Designing a nanobody against a Brevibacterium PTS sugar transporter

This site on a PTS sugar transporter from Brevibacterium poses a mixed chemical problem. Nonpolar side chains on its strands and loops lie close to a positively charged arginine, so a binder must cover an oily surface while accommodating a charge that is costly to take out of water.

Target sequence: MDKAEQIVAGLGGADNIEDIEACITRLRVEITDGSQVDEAALKAAGAFGVVSQGEIVQVVVGPEADILVDDIKDLLP

Starting nanobody: QVQLVESGGGLVQPGGSLRLSCVASGFTLGYSIVNWFRQAPGKEREFVAGVDLSLDIAYYADSVKGRFTVSRDDAKNTVYLQMNSLKPEDTGVYYCKRDDEDGEYELWGQGTQVTVSS

Structure prediction before any mutation:
């Protein structure tokens, strides 16, 4: 499973992602159900850190965040 | 005026250590994202390591993980890059880059030369 697929899974699956964008080194993700976010899975997928507040999850992935978002968007409906 | 100034570069033997400083003036780094890049002659700039100061999360390129450490000193408005176990392939000009949290304003330092040679 590639990095984009692992991150989508750690965010609770494609159906749990309402919106995703890159900002510098972060993924900024709007989540439907925050309880489905698996921080340990995101770190195992290569995230350097995860910060959650309500429906917004920020995942620090490094300087190729925009490329990764493009890959993730290809996995979303 | 706002600026970033790198310092601490120099000539070092393989296996040696250097600590680079990225000092900000004219603004407070505390909500910034600070990344270190390096550029060897004839190559593109490559990411080395960085820190998200707002989230307090450091991150590293695979090639330097375990050898380099990013740290901060908020009182001095400075981010450091500690480089240990240096290799000839670490040679290059090292730049710090600051981005604000929203990604609207970026700032580069002038660079500091690091040369690893026997």
């Amino acid at each position: 499973m590639d990095k984009a697929e692992q991150i989508v899974a750690g965010l609770g699956g494609a159906d749990n992602i309402e919106d995703i964008e890159a900002c510098i080194t972060r993924l900024r993700v709007e989540i439907t159900d925050g309880s489905q976010v698996d921080e340990a899975a995101l770190k195992a997928a290569g995230a350097f850190g995860v910060v959650s507040q309500g429906e917004i999850v920020q995942v620090v992935v490094g300087p190729e965040a925009d490329i990764l978002v493009d890959d993730i968007k290809d996995l979303l409906p | 005026q706002v600026q970033l100034v790198e310092s601490g570069g120099g000539l070092v033997q393989p296996g040696g250590s250097l600590r680079l400083s990225c000092v900000a003036s004219g603004f407070t780094l505390g909500y910034s994202i600070v990344n270190w890049f390096r550029q060897a002659p004839g190559k593109e700039r490559e990411f080395v390591a960085g820190v998200d100061l707002s989230l307090d999360i450091a991150y590293y390129a695979d090639s330097v993980k375990g050898r380099f450490t990013v740290s901060r000193d908020d009182a001095k408005n400075t981010v450091y890059l500690q480089m240990n176990s240096l290799k000839p392939e670490d040679t290059g000009v090292y730049y710090c880059k600051r981005d604000d949290e929203d990604g609207e304003y970026e700032l580069w330092g002038q660079g500091t030369q690091v040369t690893v040679s026997s």

Every structure and every effect on binding described here comes from computation, with no experiment behind it. Numbering runs sequentially along each chain, without an antibody scheme, and residues belong to the binder unless marked as the target's.

The nanobody starts with all three binding loops engaged. I33 in CDR1 and D99 in CDR3 rest against target I24. In CDR2, L55 meets target R26 and V51, while I57 and Y59 share the surface around target F48 and V60. D52 in CDR2 and E101 in CDR3 form salt bridges with target R26, and framework F47 lies against target P63. Each round alters the current lead, the best design so far, and is judged against it.

1. Is the N35K + S54D variant expected to keep, gain or lose binding? It is likely to lose a great deal, so the starting design stays. N35 in CDR1 only grazes target T25, and S54 in CDR2 grazes target R26; after the substitutions, the binder cannot be placed reliably. A long, charged lysine may fit poorly at 35, or another acid may crowd those already near target R26, but the effects cannot be separated.

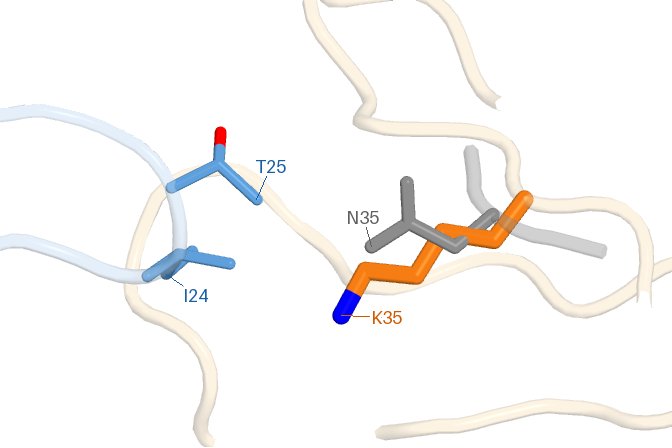
N35K beside target I24 and T25, with the old side chain gray, the new one orange and target residues blue. These views use one predicted model apiece and draw its polar contacts as dashes; the text counts only contacts that most of the models share.

2. Would one expect I33A + D52P to bind less well than the current lead? Yes, far weaker binding is predicted, and the pair is dropped. In the lead, I33 sits against target I24 and D52 pairs with target R26, whereas the variant has no dependable modelled arrangement. Alanine offers less nonpolar surface, and proline removes the charge while constraining the backbone. Either could account for the loss.

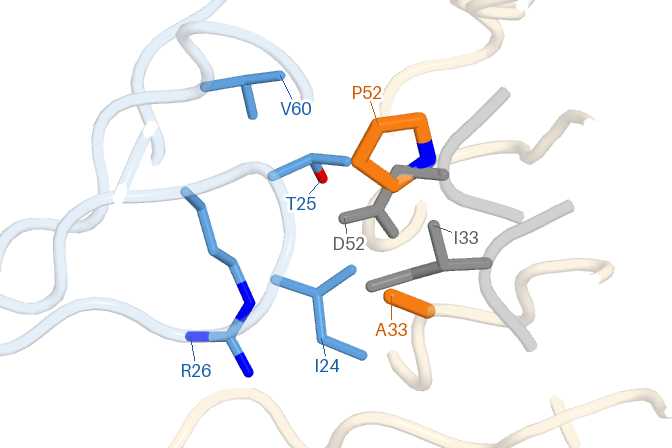
D52P + I33A with target I24, T25, R26 and V60.

3. What does L29F + A58S do to binding? It strengthens predicted binding, and this variant becomes the current lead. Position 29 in CDR1 has no consistent target contact as leucine or phenylalanine, and position 58 in CDR2 only brushes target F48 as alanine or serine. The contacts do not explain the gain. An effect on loop shape is possible, but neither substitution can take the credit alone.

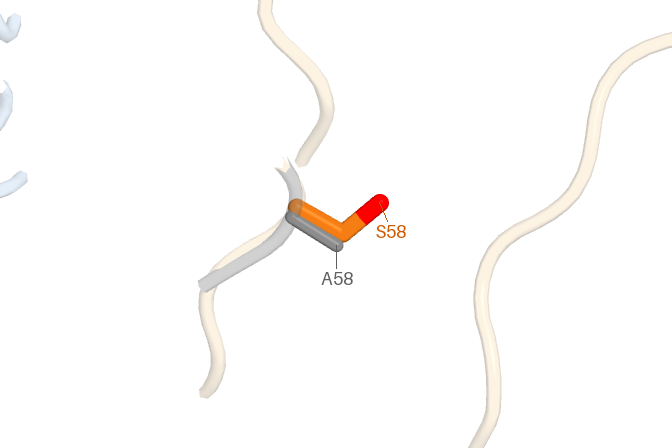
A58S, with no target residue near enough to draw.

4. Does S54I + Y59R make this binder stickier? No, it is predicted to be much less sticky, and the lead stands. S54 lightly touches target R26, and Y59 lies across target T25, F48 and V60; the variant yields no trustworthy complex. Arginine would bring charge onto a largely nonpolar patch, and isoleucine would put oily bulk near the target's arginine. Either mismatch might be responsible.

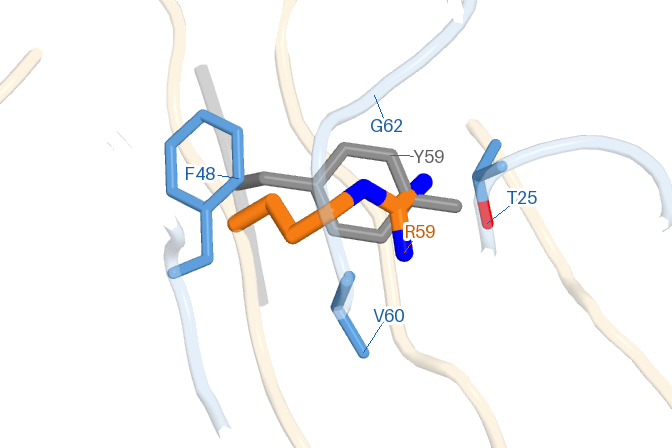
Y59R with target T25, F48, V60 and G62.

5. True or false: compared with the current lead, D52V + I57K changes binding very little. False; predicted binding deteriorates sharply, and both substitutions are discarded. The lead has D52 paired with target R26 and I57 covering target F48, G49 and V60, but the variant's placement is uncertain. Valine cannot form a salt bridge, and lysine carries charge toward an oily surface, so each plausibly works against the local chemistry.

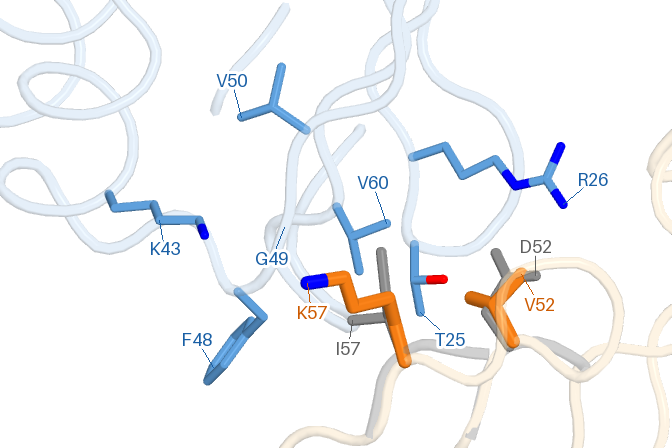
I57K + D52V, with the variant laid onto the earlier design's pose, near target residues including R26, F48, G49 and V60.

6. Should D100F be expected to keep, gain or lose binding? It is likely to lose binding, so D100 stays. This CDR3 position only skims target I24 with either side chain, meaning the aromatic ring finds no substantial new contact. The contacts leave the decline unexplained, though aspartate may suit the loop's shape or its exposure to water better.

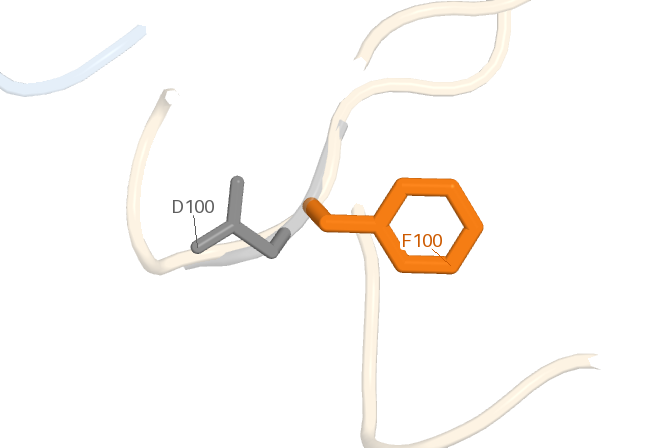
D100F, with no target residue within drawing range.

7. Would the S58T variant be expected to bind less well than the current lead? No, comparable binding is predicted, and the lead retains S58. Serine and threonine both make only glancing contact with target F48. Threonine keeps the hydroxyl and adds a methyl group, a small difference that seems to matter little at the margin of the interface.

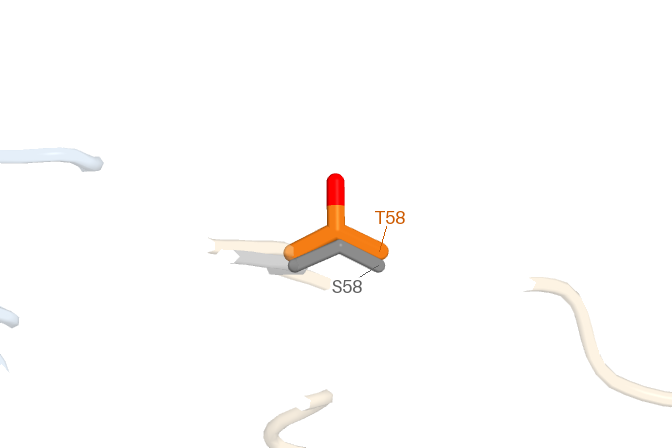
S58T, with no target residue close enough to appear.

8. What does Y59L do to binding? It greatly strengthens predicted binding, and the variant takes over as the current lead. Leucine rests against target T25, F48 and V60, just as tyrosine does, so no new partner accounts for the gain. One inference is that tyrosine's large ring or its hydroxyl fits awkwardly on this mostly nonpolar patch, and that replacing it lets the surfaces settle together.

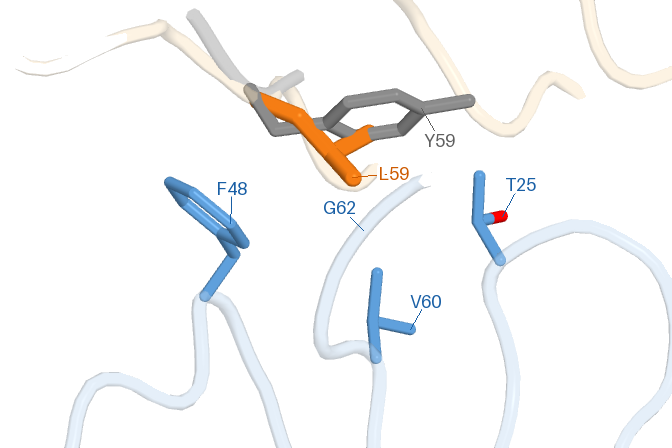
Y59L with target T25, F48, V60 and G62.

9. Does G103Y make the binder stickier? No, it is modelled as far less sticky, and glycine stays. G103 in CDR3 brushes target C23 and I24, whereas tyrosine has no lasting target contact. Nearby, E101 stops lying snugly against target R26, though that need not be the cause. Glycine fits tight spaces and allows unusual backbone angles, so a bulky replacement may distort the loop.

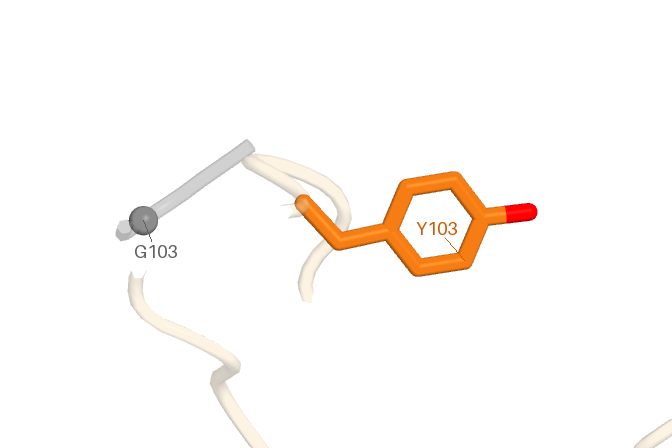
G103Y, with the old binder laid onto the new pose and no target residue near enough to draw.

10. True or false: L59G changes binding very little relative to the current lead. True, according to the prediction, and L59 is retained. Leucine's contacts with target T25, F48 and V60 shrink to a faint touch on target F48, while framework F47 gains contact with that same phenylalanine and may compensate. This suggests that round 8 owes more to removing tyrosine than to anything unique about leucine.

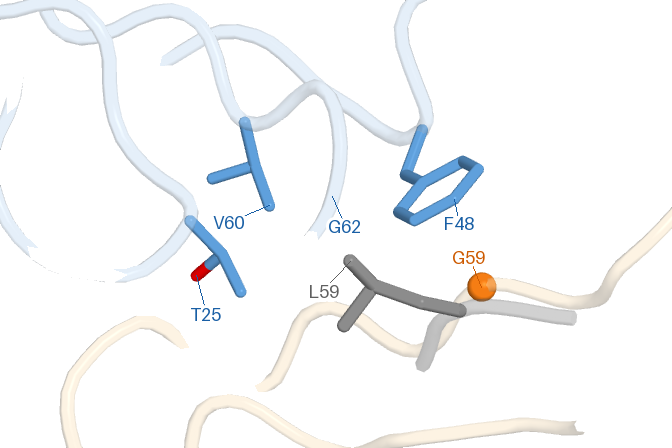
L59G with target T25, F48, V60 and G62.

11. Is D102Y expected to keep, gain or lose binding? It is likely to keep it, and the lead is unchanged. Both aspartate and tyrosine at this CDR3 position barely reach target C23. Exchanging a charge for an aromatic ring with so little effect suggests that this side chain contributes little to the interface.

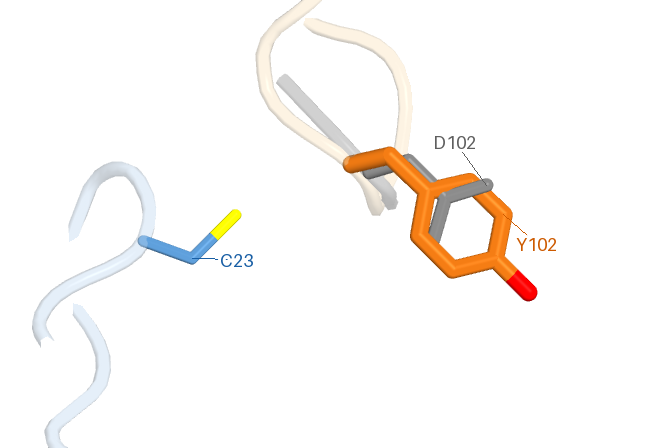
D102Y beside target C23.

12. Would one expect the D99E variant to bind less well? Yes, much weaker binding is predicted, so D99 remains. Aspartate sits against target I24, but with glutamate no convincing bound arrangement emerges. The charge is the same and the side chain is only a methylene longer, which points to a need for precise reach or geometry in this part of CDR3.

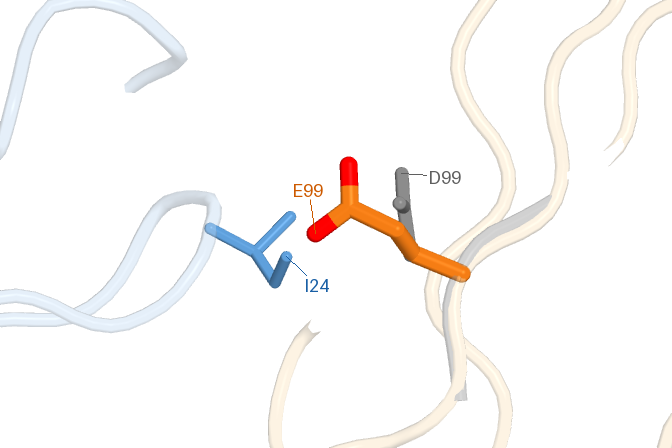
D99E near target I24, with the variant laid onto the earlier design's pose.

13. What does I57V + D99G do to binding? It weakens predicted binding severely, and neither substitution is kept. Valine preserves isoleucine's contacts with target F48, G49 and V60, while glycine reduces the close contact of D99 with target I24 to a graze. That casts suspicion on D99G, which may also loosen CDR3, but the smaller valine could contribute too.

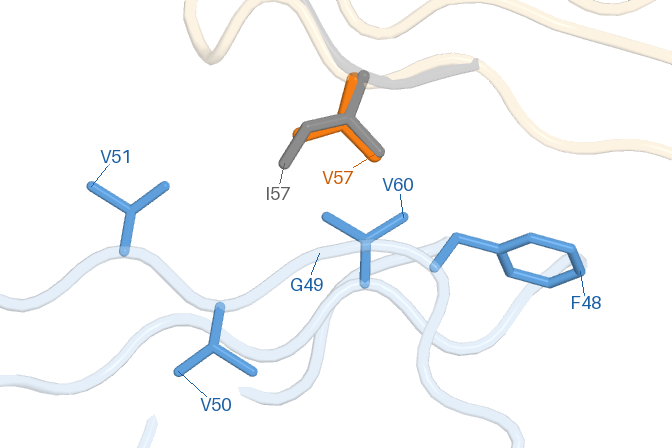
I57V with target F48, G49, V50, V51 and V60.

14. Does I57Y make the nanobody stickier? No, it is computed to be much less sticky, and I57 stays. Tyrosine still lies against target F48 and G49 but gives up isoleucine's contact with target V60. A branched aliphatic side chain probably fits this strand surface better than a long, flat ring with a polar tip.

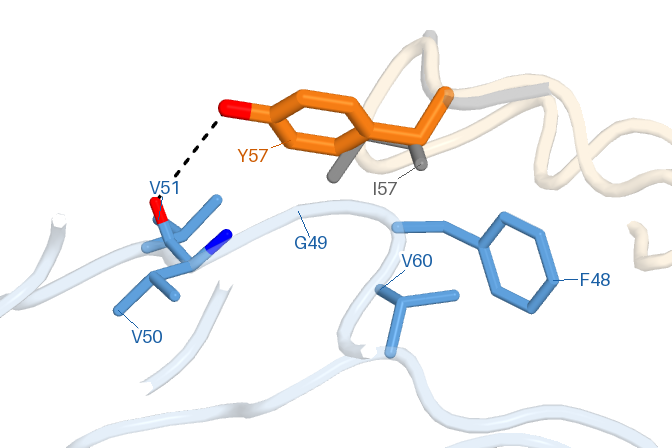
I57Y with target F48, G49, V50, V51 and V60.

15. True or false: D52I + E101D leaves binding much as it is in the current lead. False; predicted binding falls steeply, and the pair is set aside. In the lead, D52 and E101 both form salt bridges with target R26, and E101 also rests against it. The variant cannot be positioned with confidence. Isoleucine removes one acid and aspartate shortens the other, plausibly undoing the pairing with arginine, although their individual costs are unknown.

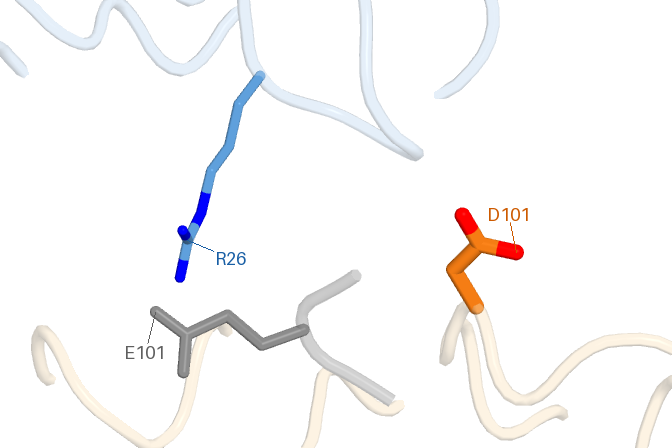
E101D near target R26, with the variant laid onto the earlier design's pose.

16. Is Y31R expected to keep, gain or lose binding? It is likely to gain binding, and the variant becomes the current lead. Neither tyrosine nor arginine at this CDR1 position holds a persistent target contact. Elsewhere, E101 loses its snug fit against target R26 but keeps the salt bridge. These contacts do not explain the improvement, which might reflect loop shape or longer-range electrostatics.

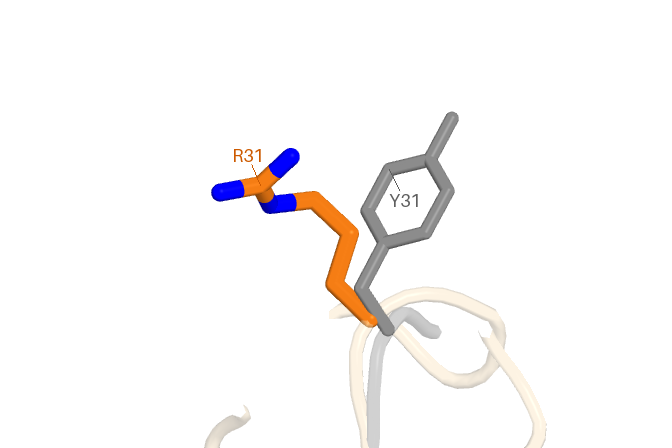
Y31R, with no target residue close enough to show.

17. Would S54T + D56N be expected to bind less well than the current lead? No, similar binding is predicted, and the lead stays as it is. Position 54 grazes target R26 as serine or threonine, and position 56, also in CDR2, has no regular target contact before or after. Modest polar exchanges seem tolerable at these peripheral sites, at least together.

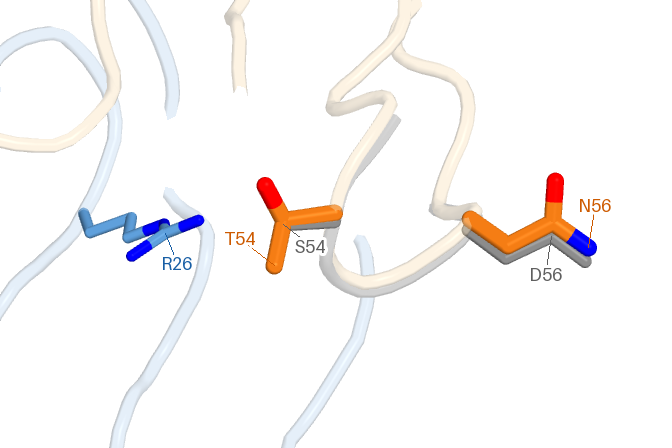
S54T + D56N with target R26.

18. What does N35G + S58R do to binding? It greatly weakens predicted binding, and the pair is rejected. N35 brushes target I24 and T25, whereas glycine brushes only the former, and arginine loses the light touch of S58 on target F48. New contacts join I33 to target R26, F47 to target T25 and K97 to target I24. Meanwhile, L55 loses its close contact with target R26, I57 with target G49 and L59 with target V60. The binder appears to shift at the expense of CDR2, though which substitution drives this is unclear.

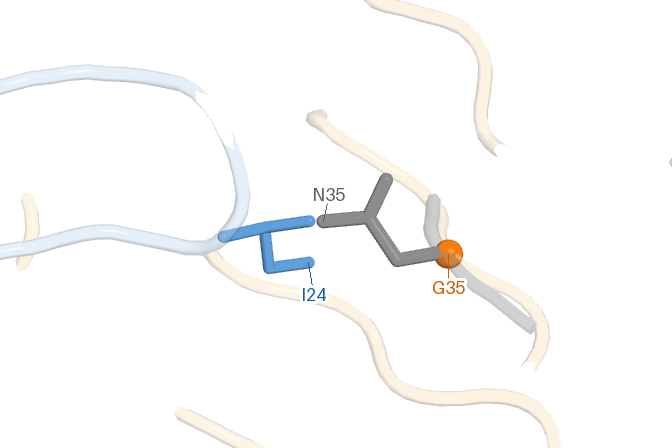
N35G near target I24, with the old binder laid onto the new pose.

The best design overall is the lead from round 16, carrying L29F + Y31R + A58S + Y59L. It is predicted to bind far better than the starting nanobody, and its interface is modelled with confidence.

Final sequence: QVQLVESGGGLVQPGGSLRLSCVASGFTFGRSIVNWFRQAPGKEREFVAGVDLSLDISLYADSVKGRFTVSRDDAKNTVYLQMNSLKPEDTGVYYCKRDDEDGEYELWGQGTQVTVSS

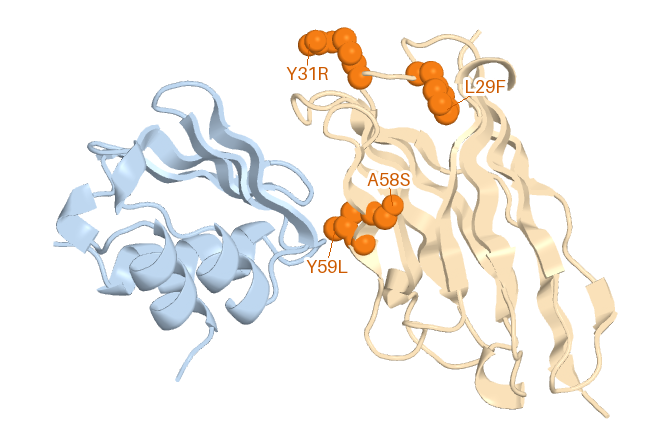
The whole final complex, with the target pale blue, the binder pale orange and side chains that differ from the start as orange spheres.

The predictions favor a binder that meets target R26 with acids and covers the neighboring surface with well-fitted nonpolar groups. D52 and E101 supply the salt bridges, although neither is tested alone. I33 lies against target I24, F47 against target P63, and L55 against target R26 and V51. Single substitutions give the clearest evidence on shape: isoleucine is preferred to tyrosine at 57, over target F48, G49 and V60, and aspartate to glutamate at 99, beside target I24. At 59, leucine is strongly favored over tyrosine, and glycine does about as well as leucine.

Away from the main contacts, the predictions favor R31 and the combination of F29 with S58, for reasons the contacts do not reveal. They argue against phenylalanine at 100 and tyrosine at 103, while tolerating tyrosine at 102. With less certainty, since the evidence comes from paired substitutions, they also favor keeping N35, keeping positive charges out of positions 57 and 59, and leaving the acids around target R26 intact.